# An antibody Fv and a Fusarium DJ-1/PfpI protein, side chain by side chain

Our target is a DJ-1/PfpI domain-containing protein from the Fusarium oxysporum species complex.

Here is the target sequence: MAFIHVGILVYDYQAIDVVGPVDLLHSANAGFLEVSKVFGPIDNDAISHAPNFIFHHVGITKDPIHLFTSAITLTPTTTVDECPELDIILLGGPNPVGFVLHPKYLDIIRRHINAGKLLFTTCTGSAVLASTGLLDGKNATINHAEYKWAKETYPAVN

And here is the antibody Fv we start from: VH: EVQLVESGGGLVKPGGSLRLSCAASGFSFSSYGMNWVRQAPGKGLEWVSYINKRGNLIYYADTVKGRFTISRDNAKNSLYLQMNSLRAEDTAVYYCARGQRQLAVWGQGTTVTVSS VL: DIVMTQSPDSLAVSLGERATINCKSSQSLSLFNKDDNRLTWFQQKPGQPPKLLIYWASDRASGVPDRFSGSGSGTDFTLTISSLQAEDVAVYYCQNDDEENYTFGQGTKLEIK

Here is the predicted structure of the unmutated complex.
Amino acid sequence: MAFIHVGILVYDYQAIDVVGPVDLLHSANAGFLEVSKVFGPIDNDAISHAPNFIFHHVGITKDPIHLFTSAITLTPTTTVDECPELDIILLGGPNPVGFVLHPKYLDIIRRHINAGKLLFTTCTGSAVLASTGLLDGKNATINHAEYKWAKETYPAVN
Amino acid sequence: EVQLVESGGGLVKPGGSLRLSCAASGFSFSSYGMNWVRQAPGKGLEWVSYINKRGNLIYYADTVKGRFTISRDNAKNSLYLQMNSLRAEDTAVYYCARGQRQLAVWGQGTTVTVSS
Amino acid sequence: DIVMTQSPDSLAVSLGERATINCKSSQSLSLFNKDDNRLTWFQQKPGQPPKLLIYWASDRASGVPDRFSGSGSGTDFTLTISSLQAEDVAVYYCQNDDEENYTFGQGTKLEIK
Repeated sequence: MAFIHVGILVYDYQAIDVVGPVDLLHSANAGFLEVSKVFGPIDNDAISHAPNFIFHHVGITKDPIHLFTSAITLTPTTTVDECPELDIILLGGPNPVGFVLHPKYLDIIRRHINAGKLLFTTCTGSAVLASTGLLDGKNATINHAEYKWAKETYPAVN
Repeated sequence: EVQLVESGGGLVKPGGSLRLSCAASGFSFSSYGMNWVRQAPGKGLEWVSYINKRGNLIYYADTVKGRFTISRDNAKNSLYLQMNSLRAEDTAVYYCARGQRQLAVWGQGTTVTVSS
Repeated sequence: DIVMTQSPDSLAVSLGERATINCKSSQSLSLFNKDDNRLTWFQQKPGQPPKLLIYWASDRASGVPDRFSGSGSGTDFTLTISSLQAEDVAVYYCQNDDEENYTFGQGTKLEIK
């Protein structure tokens, strides 16, 4: 069964923007469903159709990063230079004022978009990505609260 | 131990065909993009082709487009290069290399000689 | 295609002395007009495959000794070996890492004087 590689680019994002979605995806994994049987019966058909997500917390280095919120420090599990080819990239929402993505993150995102792969953003992550110009002329999905603002601010993004 | 082992090189006449293989071990082959890079005798390195982990994104150097076909079989941990319409200038050592950006892992190479 | 030109074609340096190899690209290798240059250096010893030395113009690959350093930006790049060792005898290649096509410089042969 093929694994789905999910990469989270680690920078000073709001903790809930990443921890929430990642933990939800992890809870759907086949291995987690097997462990959860200790709390009650789980349908074996659900386990057989469950995904196999592998999560990579991708840093520039493996040095710990202080997140934007909640006094959380996260240690990356891999780096941009060492990680396998990702299927999904997740971008959390940083403080949008003055935040600029590291060039190595921009490069891996650019290659990911050019390969037609899934990129998810939460909160202000979509606005940061749009400001880079990497989405110009491409279709992108953002949350409803930001949609009109994004269209007016970055008209080259479809 | 991470290893890439090329095979299938040999002597072939101009206009002929040859298929190179690269066997991968010690890592999850299906998780990485792969490359072919060649080096003519006494010459520098020339990138030949790239294939991503699924095989749905492929690039070729202009010098080989239309004549060479890169492919992979993830079930067999193998990378292939089908070389058709071979020319004398295709004579080289052919390396497989792992990476979608940095070429950090290389095989030892296999030699292709195109000569009458 | 981006043309990569190295200088000199060959270089002889005494043990313990500094060796300097230059690489020039026909177009800027900066992605976003910042310190983000897609320039890679390889070392190739006789009879061996190439070995990654430096990437992003200045980042050393794992296991590469501190005597190797990369510098430069835009179109002009330099590989420096601060104190030449006997095992550093090799051909050195610069490479651009453009998204759809990689091109190598012609190589610089480094020998002991």

All the structures and effects I describe are computed predictions, not measurements, and real binding may differ.

## CDR-H3 and its light-chain neighbours

We begin with three substitutions, numbered sequentially along each chain: heavy Arg101→Tyr in CDR-H3, light Arg38→Thr in CDR-L1 and light Tyr55→Phe in the framework. In this variant, predicted recognition of the target is poorer than in the starting design.

Look at what we give up. Heavy Arg101 forms a salt bridge with the target's Asp107, and light Tyr55 hydrogen-bonds to its Asp81, while light Arg38 sits near a like charge, the target's Arg110. The variant has no reliable placement on the target, so I can't apportion the blame. We keep the starting design.

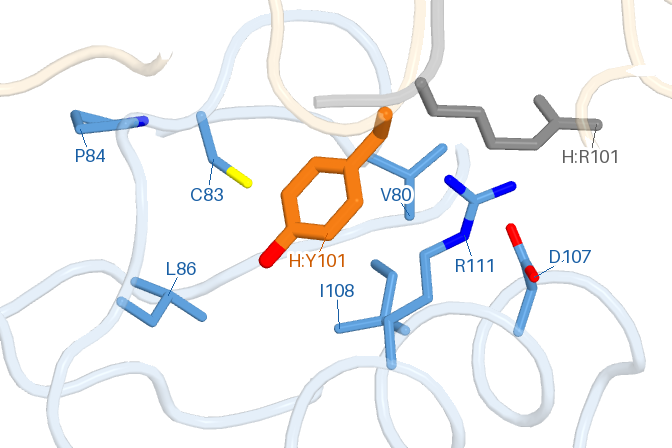
Heavy Arg101→Tyr near the target's Asp107, Ile108 and Arg111, with the old side chain gray, the new one orange and target residues blue. Dashes in these pictures mark polar contacts in a single prediction; the text goes by what most predictions agree on, which may be fewer bonds.

The next step is heavy Gln100→Gly, in CDR-H3. With glycine in place, the binder is predicted to underperform the starting design. The glutamine rests against the target's Glu85, and its backbone hydrogen-bonds to the target's Arg111. Glycine removes that packing and may loosen the loop, though the variant's position is too uncertain to confirm this. We set it aside.

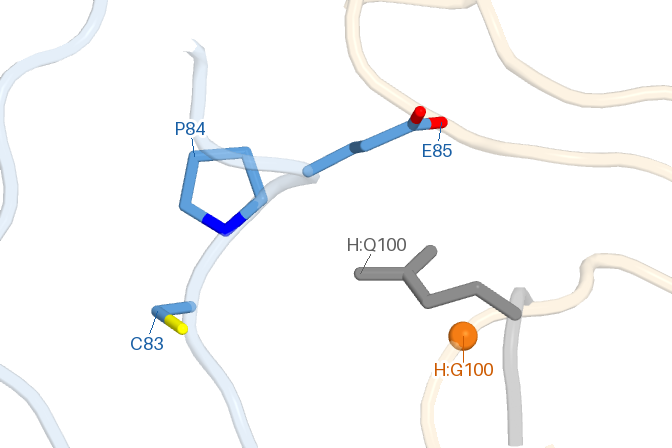
Heavy Gln100→Gly beside the target's Cys83, Pro84 and Glu85.

Now take heavy Arg101→Tyr alone. Once it is introduced, the modelled interaction persists essentially unaltered. The salt bridge to the target's Asp107 goes, but so does a close approach to its positively charged Arg111. The ring lies against the target's Ile108 and Arg111, and the backbone of light Asp97 gains a hydrogen bond to that arginine. Gains and losses plausibly cancel, and we stay with the starting design.

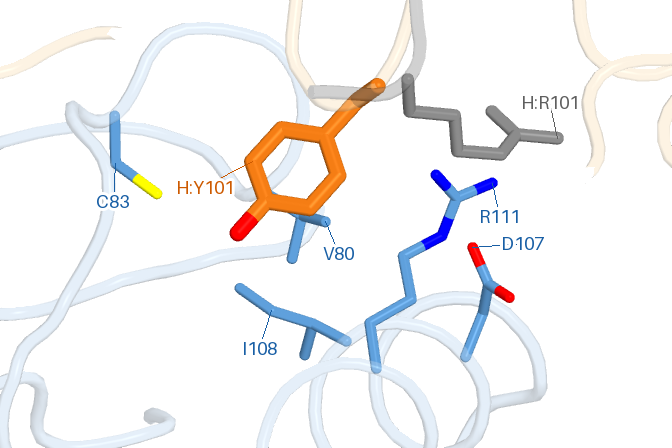
Heavy Arg101→Tyr among the target's Val80, Asp107, Ile108 and Arg111.

## Around the aromatic side chains

In CDR-L1, we combine light Phe32→Trp, Lys34→Val and Arg38→Glu. In this variant, computed recognition is far poorer than at the start.

Light Phe32 normally nestles against the target's Leu106 and Leu134, and light Lys34 just grazes its Val100. Tryptophan may be too bulky for that leucine patch. You might expect glutamate at light 38 to suit the target's nearby Arg110, but with simultaneous changes and no trustworthy complex, we can test neither idea. None is kept.

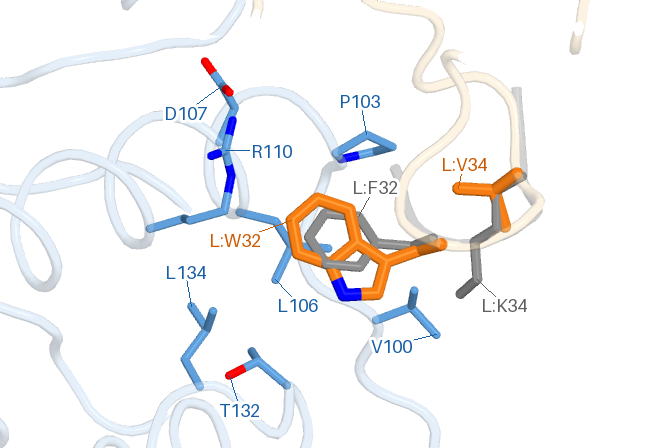
Light Phe32→Trp and Lys34→Val, with the target's Val100, Leu106 and Leu134.

We move to CDR-L2 for light Trp56→His. With histidine in place, the binder is expected to fall far short of the starting design. The tryptophan spreads across Pro103, Lys104 and Asp107 on a target helix, whereas the variant finds no well-defined way to dock. My inference is that the smaller, more polar ring covers too little of that helix. Tryptophan stays.

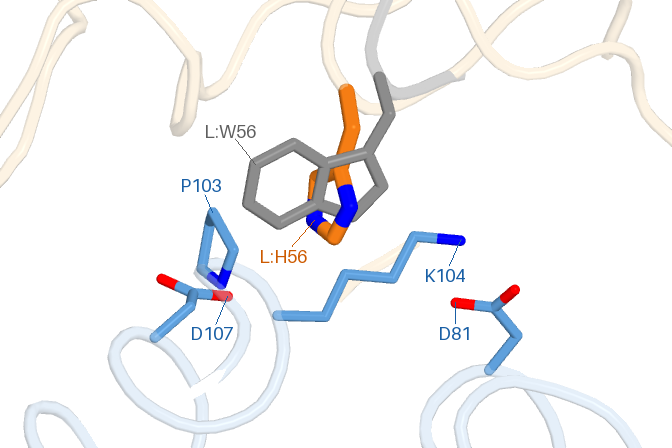
Light Trp56→His opposite the target's Pro103, Lys104 and Asp107.

This step joins heavy Tyr32→Leu in CDR-H1, heavy Tyr50→Leu in CDR-H2 and light Asp97→Ser in CDR-L3. Once they are introduced, the predicted interaction weakens sharply.

In the starting design, heavy Tyr32 leans on the target's Pro84, heavy Tyr50 only brushes its Glu85, and light Asp97 has no consistent partner. Aromatic rings stack well on proline, so that loss is one candidate, but no dependable structure emerges to settle the matter. We discard all three.

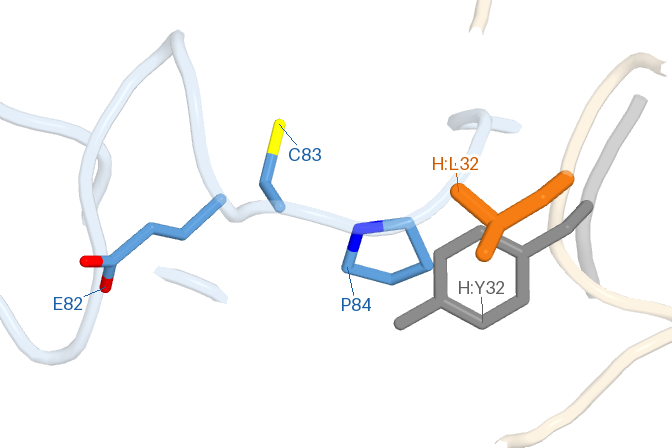
Heavy Tyr32→Leu next to the target's Glu82, Cys83 and Pro84.

## The target's acidic loop and the adjacent helix

Next comes heavy Ser31→Ala, in CDR-H1. In the alanine variant, predicted recognition is better than at the start.

The serine hydrogen-bonds to the target's His5. Alanine gives that up while keeping the backbone-to-backbone hydrogen bond with the target's Glu85. Elsewhere, heavy Arg101 now touches the target's Val80 and hydrogen-bonds to its backbone, and the backbone of light Asp97 bonds to the target's Arg111. So the serine's bond appears dispensable, and a small methyl group may let the surrounding loops settle. This becomes the best design so far.

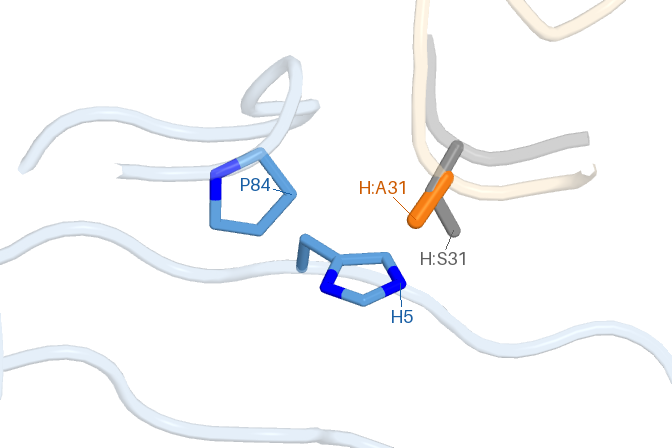
Heavy Ser31→Ala near the target's His5 and Pro84.

Onto that we add heavy Gln100→Gly, heavy Gln102→Leu and light Arg38→Leu. With these in place, the binder is predicted to outperform the best design so far.

At this point heavy Gln100 contacts the target's Glu85 and hydrogen-bonds to the backbone of its Cys83, and glycine does neither. Heavy 102, also in CDR-H3, trades a hydrogen bond to the target's Asp81 for packing against it. Light Leu38 merely skims the target's Asp107, Arg110 and Arg111, but the like charge beside Arg110 is gone. Meanwhile, heavy Arg101 lets go of the target's Val80 and stops packing against its Arg111.

Relief of repulsion is a plausible explanation, though I can't credit any single substitution. Remember that the same glycine was unfavorable alone in the starting design, so its cost is either outweighed or dependent on context. We carry all three forward.

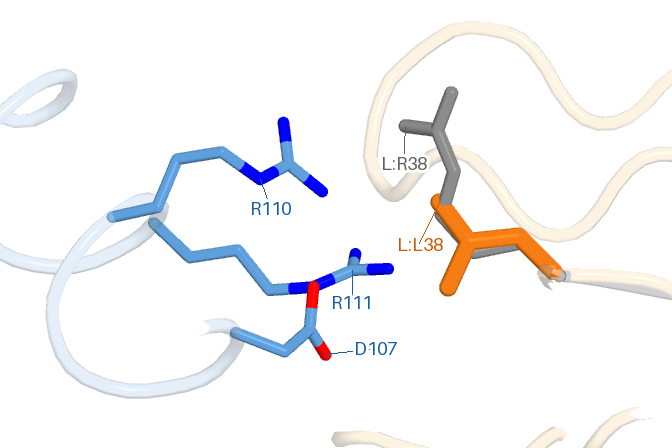
Light Arg38→Leu facing the target's Asp107, Arg110 and Arg111.

## CDR-L2 and the framework beside it

Consider light Asp59→Glu, in CDR-L2. Once it is introduced, the computed interaction stays about level with the best design so far. Either acid forms a salt bridge with the target's Lys104. The longer glutamate also approaches the target's Asp81, a like charge, so its extra reach seems to buy nothing. We retain aspartate.

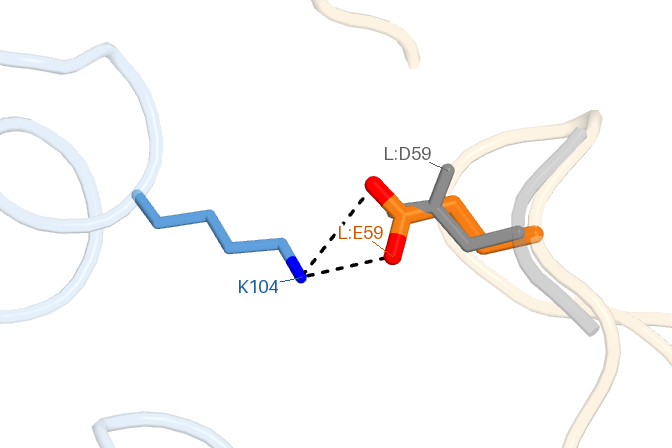
Light Asp59→Glu with the target's Lys104.

At the same position, we have light Asp59→Arg. In this variant, recognition is predicted to be far poorer. The salt bridge disappears, and arginine finds no lasting contact on the target. Taken with the glutamate result, this suggests that what matters is a negative charge facing the target's Lys104. Again, aspartate stays.

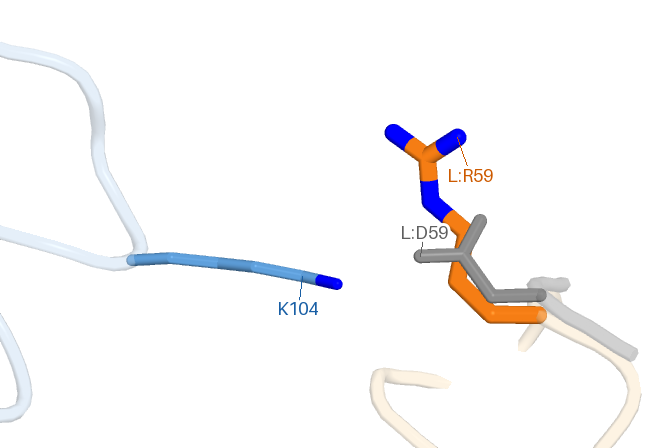
Light Asp59→Arg with the target's Lys104.

Nearby, the next substitution is light Trp56→Leu. With leucine in place, the modelled binder trails the best design so far by a wide margin. Tryptophan's contacts with the target's Pro103, Lys104 and Asp107 give way to a complex that can't be placed with confidence. Since neither histidine nor leucine stands in for it, the broad, flat indole probably matters more than aromaticity or hydrophobicity alone. We keep it.

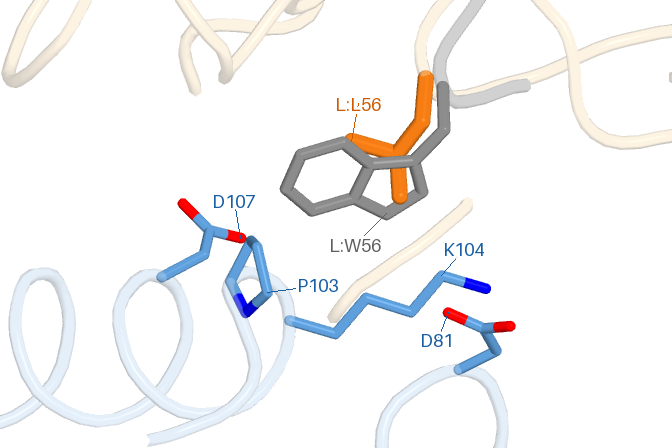
Light Trp56→Leu, overlaid on the earlier design's pose, with the target's Asp81, Pro103, Lys104 and Asp107.

One residue over, in the framework, we make light Tyr55→Trp. Once it is introduced, the predicted interaction strengthens.

Tyrosine both touches the target's Asp81 and hydrogen-bonds to it. Tryptophan loses the bond but spans from Asp81 to the target's Lys104, and heavy Arg101 regains its packing against the target's Arg111. A larger ring reaching both loop and helix appears to be worth more than the hydroxyl. This is now the best design so far.

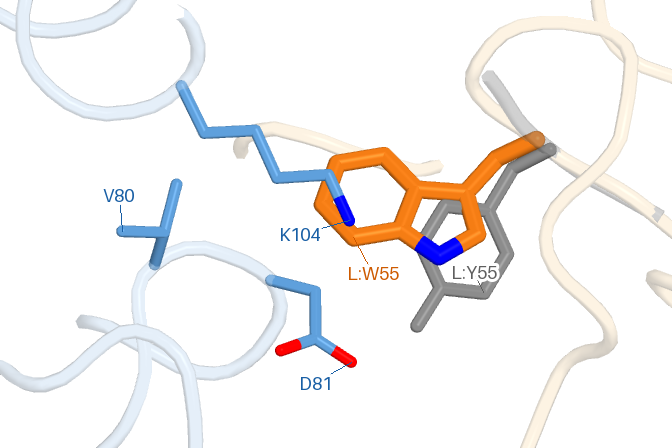
Light Tyr55→Trp beside the target's Val80, Asp81 and Lys104.

## CDR-H1 and CDR-L3

We return to CDR-H1 with heavy Ala31→Gln. In the glutamine variant, expected recognition is poorer than in the best design so far. The backbone bond to the target's Glu85 survives, and the side chain adds contacts with its His5 and Pro84. Those contacts don't explain the decline, although crowding is possible. We hold on to alanine.

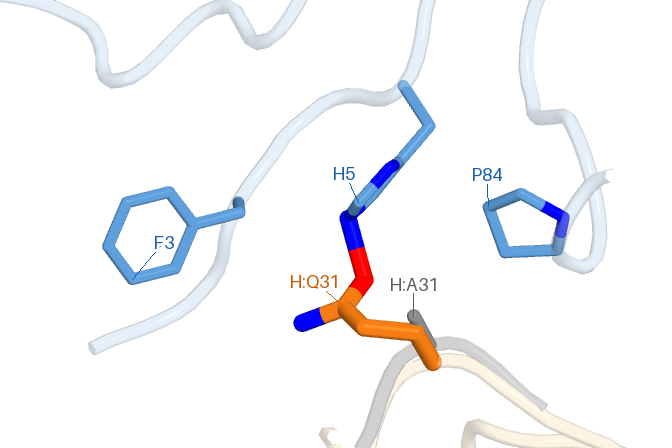
Heavy Ala31→Gln near the target's Phe3, His5 and Pro84.

Over in CDR-L3, the step is light Asp97→Leu. With leucine in place, the binder is predicted to do much worse than the best design so far.

By now this aspartate, initially without a partner, holds the target's Arg111 through both a salt bridge and a backbone hydrogen bond. Leucine keeps neither, and the effects spread. Light Asp98 loses its salt bridge to the target's Arg110, heavy Arg54 its bond to the target's Phe3 backbone, and heavy Arg101 its contact with the target's Asp81. Heavy Tyr32 does gain contact with the target's Cys83. I infer that the aspartate helps position both chains, and it stays.

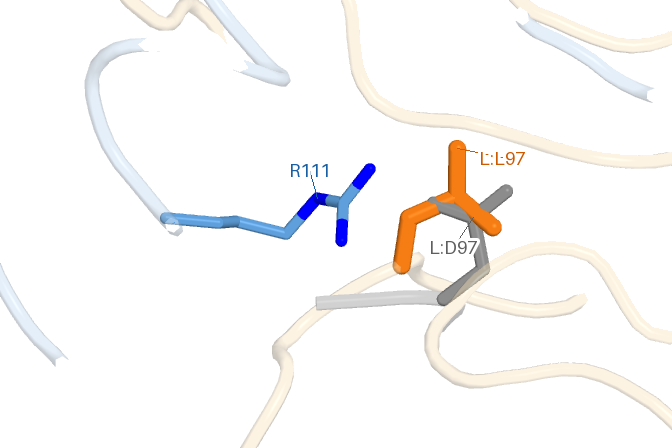
Light Asp97→Leu with the target's Arg111.

Now try heavy Ala31→Val. Once valine is introduced, the modelled interaction weakens. Like glutamine, it preserves the backbone bond to the target's Glu85 and presses against its His5 and Pro84. Serine, glutamine and valine all engage that histidine, and all trail alanine, which suggests that this spot suits a small side chain that leaves the histidine alone. Alanine remains.

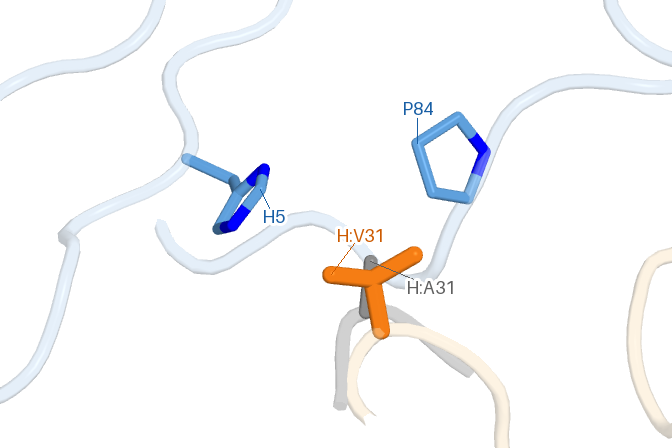
Heavy Ala31→Val near the target's His5 and Pro84.

## The whole interface

The best design overall carries heavy Ser31→Ala, Gln100→Gly and Gln102→Leu, with light Arg38→Leu and Tyr55→Trp. It is predicted to be far better than the start, and its interface is modelled with confidence.

Here is its sequence: VH: EVQLVESGGGLVKPGGSLRLSCAASGFSFSAYGMNWVRQAPGKGLEWVSYINKRGNLIYYADTVKGRFTISRDNAKNSLYLQMNSLRAEDTAVYYCARGGRLLAVWGQGTTVTVSS VL: DIVMTQSPDSLAVSLGERATINCKSSQSLSLFNKDDNLLTWFQQKPGQPPKLLIWWASDRASGVPDRFSGSGSGTDFTLTISSLQAEDVAVYYCQNDDEENYTFGQGTKLEIK

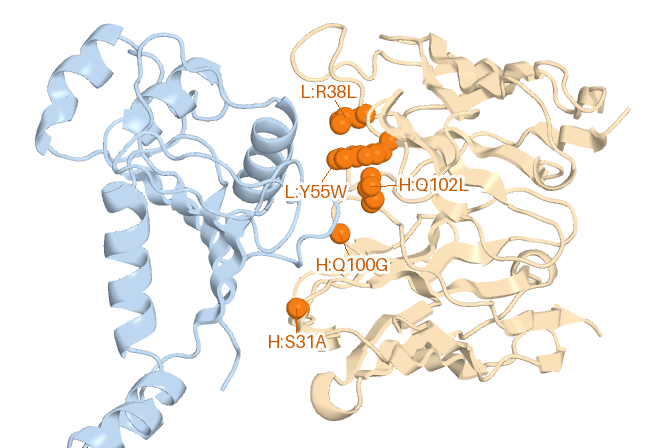
The whole final complex, with the target pale blue, the binder pale orange and the side chains that differ from the start as orange spheres.

So what does this target want? Along its helix, the predictions favor acids opposite the basic residues: light Asp59, or glutamate, for Lys104, light Asp97 for Arg111 and, though never varied, light Asp98 for Arg110. They also favor broad rings, with light Trp56 lying across the helix and light Trp55 bridging to the target's Asp81. Light Phe32 covers the target's Leu106 and Leu134.

Along the target's acidic loop, the favored design has a small alanine at heavy 31, bonded through its backbone to Glu85, with heavy Tyr32 against Pro84 and heavy Lys53 and Arg54 paired with Asp87. Heavy 101 accepts arginine or tyrosine, at least in the starting design. Heavy Gly100, heavy Leu102 and light Leu38 are supported only as a set.

The predictions argue against shrinking light Trp56, putting a positive charge at light 59, replacing the acid at light 97 with a hydrophobic side chain, or enlarging heavy 31 beyond alanine.